The target is the Stage 0 sporulation protein A homolog from Clostridia.

Target sequence: MGVKKGEVLVVDDQLGVRALLSMALKDRGFSVETATNGQEGVDKIKEINSDLVIMDVKMPVKDGVEALYEMKNLYPNTHIIMMTAYSEGYTVEAIKKGGADKFIIKPFDIEYLMNYVDNVFAQKG

Starting minibinder sequence: SRERRIIKALAEVIVSRVEEVFPDPDLIRLAKRYLRRAVEEGSPSFIRIARDVLKEEFGQSDEGVERILREAERLASQ

All structures and binding changes here are computed predictions, not laboratory measurements.

Step 1. Relative to the starting design, the first baseline, E57A makes the predicted interaction with the target weaker. The binder's E57, in helix 3, forms a salt bridge with target R18, hydrogen-bonds to target T34 and lies against target A19. Alanine can make neither polar bond, which probably explains the loss, though the variant cannot be placed reliably.

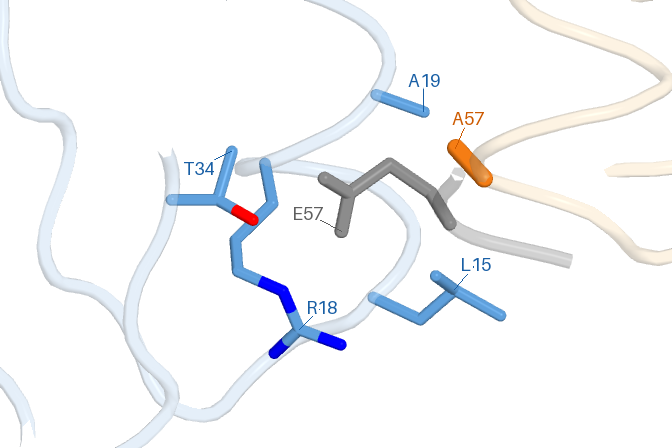
E57A near target L15, R18, A19 and T34, with the old side chain in gray, the new one in orange and target residues in blue. Only one of the repeated predictions is pictured each time, with dashes for its possible hydrogen bonds; some don't hold up in repeat predictions, and the text doesn't count them.

Step 2. The predicted binding call for I49Y is a large loss. The binder's I49, also in helix 3, nestles against target M23, K26 and D27. The variant has no trustworthy pose, but a long aromatic side chain may be a poor match for a space that suits compact isoleucine.

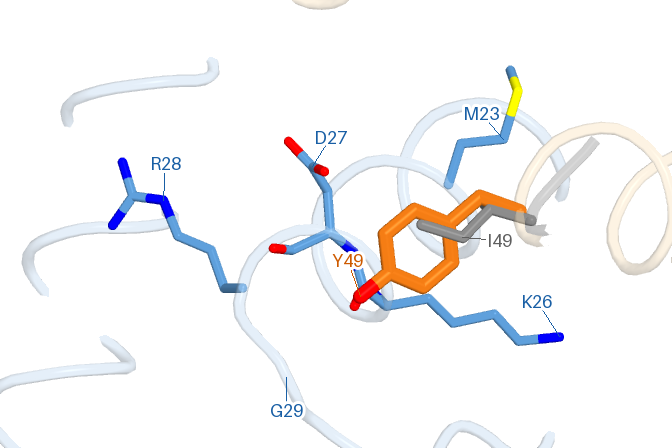
I49Y laid onto the earlier design's pose, near target M23, K26 and D27.

Step 3. With Y34R in place, the target is expected to be engaged far worse than by the baseline. The binder's Y34, in helix 2, covers target L20, A24 and I110. Arginine's position is uncertain, but trading a ring for a flexible, charged chain is likely costly on this nonpolar patch.

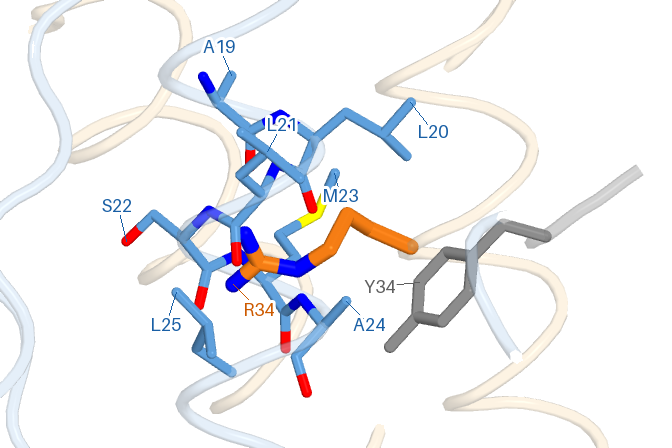
Y34R laid onto the earlier design's pose, near target L20, M23 and A24.

Step 4. As for R48Y, the binder ends up binding worse in the prediction. Its R48, in helix 3, has no lasting contact with the target, and the variant settles into no clear arrangement. The contacts do not explain this result.

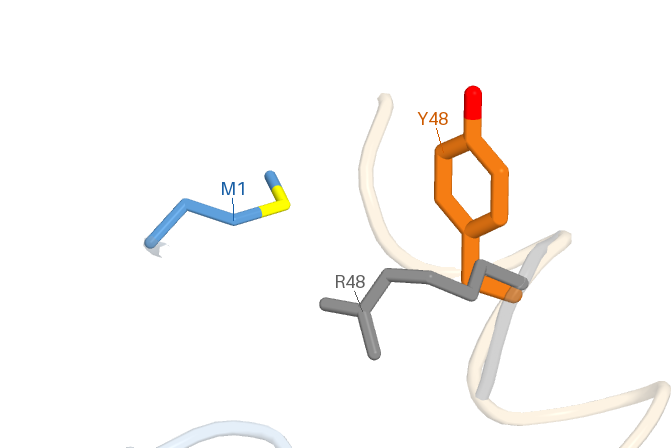
R48Y laid onto the earlier design's pose, with target M1 drawn.

Step 5. The computed outcome of F22M is a gain in binding. Binder position 22 lies in the loop after helix 1 and touches target Q14 both before and after. Flexible methionine may adapt to that spot more easily than a rigid ring, though no new contact shows it. F22M joins the baseline.

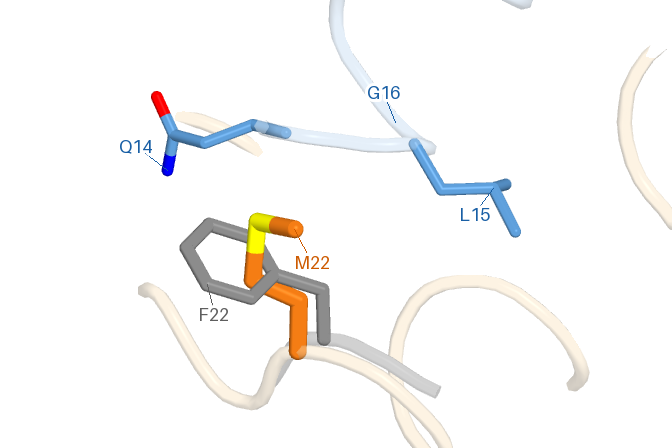
F22M beside target Q14, L15 and G16.

Step 6. The L27A variant is predicted to bind less tightly than the baseline. The binder's L27, in helix 2, rests on target G16 and V17. Glycine has no side chain, so the binder must supply the bulk for close packing there. Alanine is probably too short, although the modelled complex is too uncertain to confirm it.

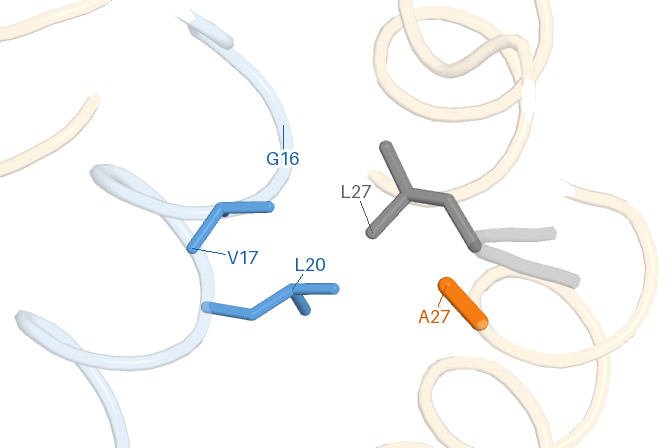
L27A facing target G16, V17 and L20.

Step 7. Relative to the baseline, D24P/L30F weakens the modelled interaction. In the binder's loop, D24 only grazes target Q14, whereas P24 sits against it. In helix 2, L30 touches target I110, and F30 adds target L20 and F108. Binder D26 also picks up target P107, while binder M22 loses target Q14. More contacts evidently need not mean a better design. Proline may constrain the loop, or the ring may shift the helix, but the two replacements cannot be judged separately.

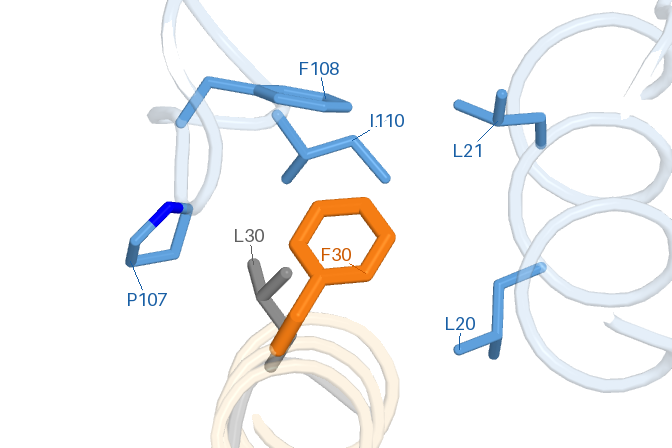
L30F among target L20, P107, F108 and I110.

Step 8. The computed call for I49M is a large loss of binding. Methionine keeps the nonpolar character that isoleucine presents to target M23, K26 and D27, yet no dependable pose emerges. This suggests that isoleucine's short, branched shape matters as well as its hydrophobicity.

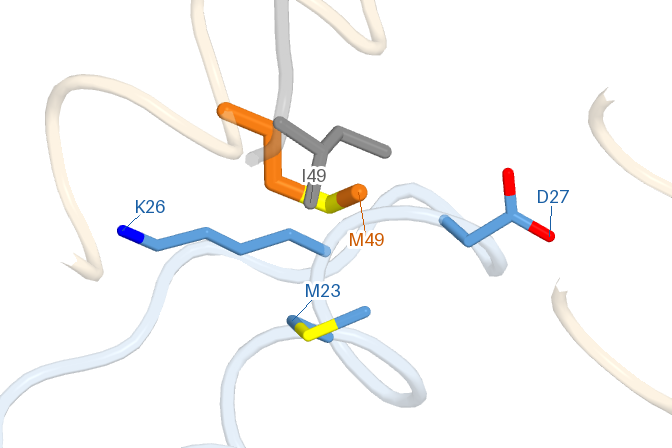
I49M beside target M23, K26 and D27.

Step 9. With I49K in place, predicted engagement of the target is much poorer than for the baseline. Lysine could in principle pair with target D27, but it also brings a like charge toward target K26 and offers target M23 a less well-defined packing surface. The binding mode is unresolved. Like tyrosine and methionine, lysine is longer than isoleucine and lacks its branch near the backbone, a plausible shared cause.

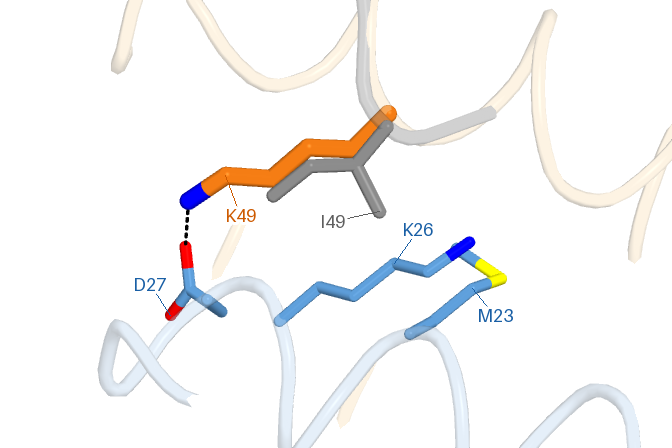
I49K beside target M23, K26 and D27.

Step 10. As for Y34H, the binder is expected to bind about as well as before. In this baseline, its Y34 touches target A24 and I110; H34 keeps both and also meets target L20. A smaller, more polar ring appears to serve where arginine does not, pointing to a preference for a flat aromatic face. The baseline keeps Y34.

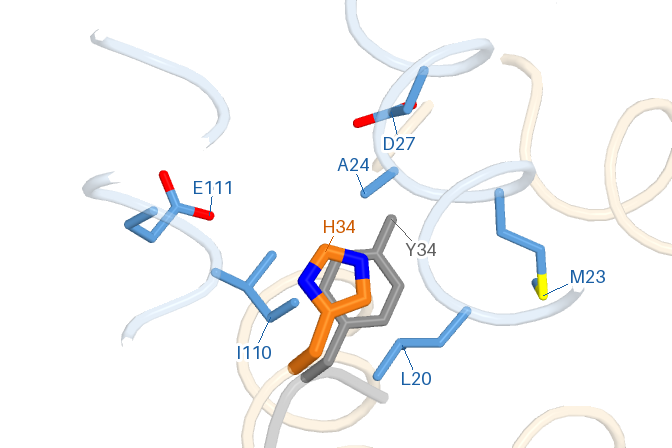
H34 replacing Y34 near target L20, A24 and I110.

Step 11. The modelled outcome of F58V is a large loss of binding. The binder's F58, in helix 3, lies over target L15 and A19. Valine is also nonpolar but probably lacks the reach to cover them, and the variant cannot be positioned with any certainty.

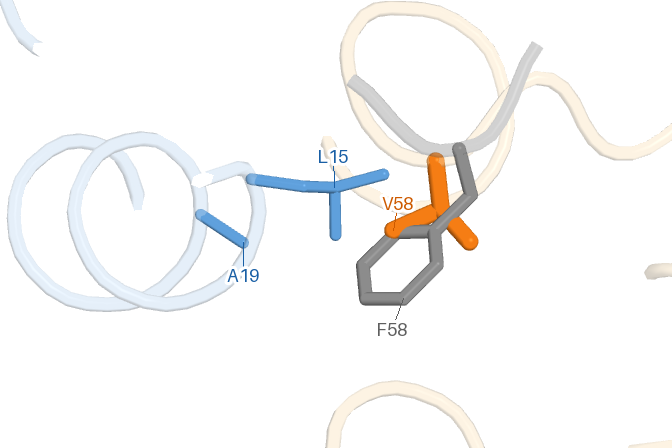
F58V facing target L15 and A19.

Step 12. The L27F variant should, by prediction, bind more tightly than the baseline. Phenylalanine keeps leucine's contacts with target G16 and V17 and extends to target L20. Nearby, binder M22 gains target V17 and binder L30 gains target P107. The broad ring seems to fill this shallow surface more fully, consistent with the loss seen for alanine. L27F is carried forward.

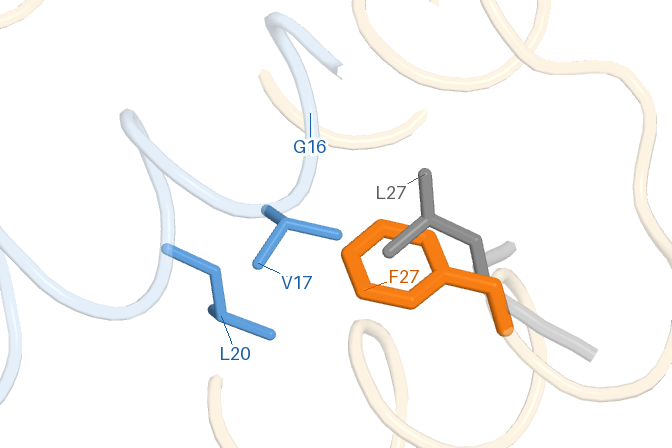
L27F against target G16, V17 and L20.

Step 13. Relative to the baseline, A38V strengthens the predicted interaction. Neither side chain at this position in binder helix 2 touches the target consistently, and a hydrogen bond from binder S43 to target D27 disappears. The contacts do not account for the gain, which may come from packing within the binder. A38V enters the baseline.

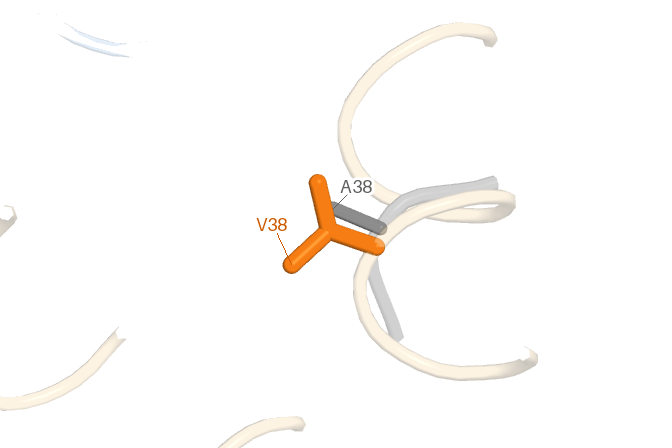
A38V, with no target residue close enough to be drawn.

Step 14. The predicted binding call for A31L/E73R is a gain. In binder helix 2, L31 meets target L20 as A31 does, but with more nonpolar surface. Position 73, in helix 4, makes no persistent target contact as either residue. Binder V18, L30 and L35 gain contacts with target G16, L20 and M23 respectively, while binder M22 loses target V17 and binder E57 loses target A19. Fuller packing around target L20 is a plausible cause, but neither replacement is tested alone. Both are kept.

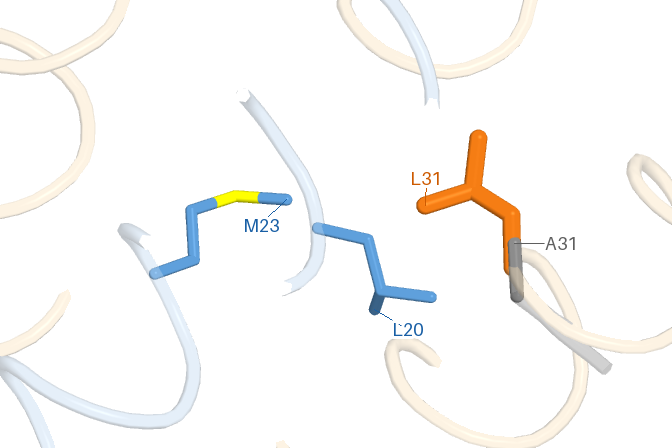
A31L near target L20 and M23.

Step 15. With F27V in place, the target is predicted to be engaged about as well as by the baseline. Valine holds target G16 and V17 but gives up target L20. Binder V18 and V21 gain target L15, binder S45 hydrogen-bonds to target D27, and binder M22 loses target G16. These shifts may offset the smaller side chain, and with binder L30 and L31 now on target L20, the ring may matter less. F27 stays.

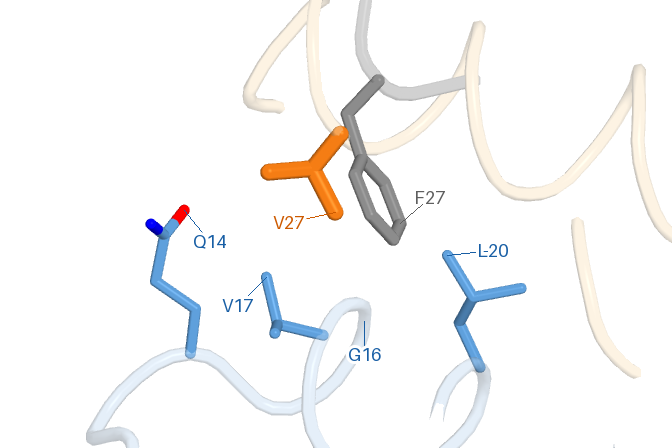
F27V near target Q14, G16, V17 and L20.

Step 16. As for Y34F, the binder's computed binding ends up essentially unchanged. Phenylalanine retains the contacts with target L20, A24 and I110 and adds target M23. The tyrosine hydroxyl therefore seems dispensable, and as with histidine, the ring appears to be what counts. Y34 stays.

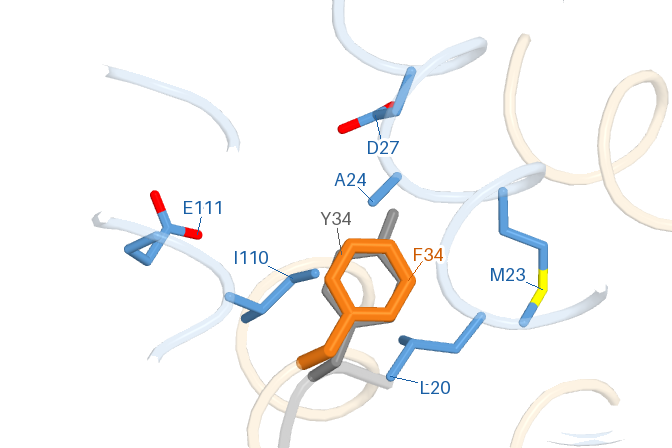
Y34F near target L20, M23, A24 and I110.

The best design overall is the baseline from step 14, which carries F22M/L27F/A31L/A38V/E73R. It has a confidently modelled interface and is predicted to bind far better than the starting design.

Final sequence: SRERRIIKALAEVIVSRVEEVMPDPDFIRLLKRYLRRVVEEGSPSFIRIARDVLKEEFGQSDEGVERILREARRLASQ

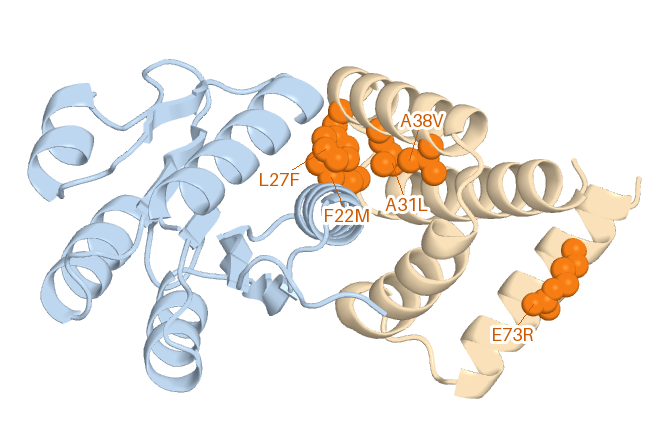
The whole final complex, with the target in pale blue, the binder in pale orange and side chains that differ from the start as orange spheres.

The predictions favor a binder that wraps the target helix from L15 to D27 in well-fitted nonpolar side chains. From binder helix 2, they favor a hydrophobic residue larger than alanine at 27, over target G16 and V17, and an aromatic ring at 34, over target L20, A24 and I110. Leucines at binder 30 and 31 surround target L20, though neither is tested alone. From helix 3, they favor isoleucine at 49 against target M23, K26 and D27, and a large nonpolar side chain such as phenylalanine at 58 over target L15 and A19. Methionine is preferred to phenylalanine at binder 22, and valine to alanine at 38.

Around this core, the predictions favor glutamate at binder 57, paired with target R18 and T34. Salt bridges from binder R37 to target E111 and binder E56 to target K26 are also modelled, but remain untested. The changes to avoid, on these predictions, are longer side chains at binder 49, arginine at 34, alanine at 27 or 57, valine at 58, tyrosine at 48 and the D24P/L30F pair.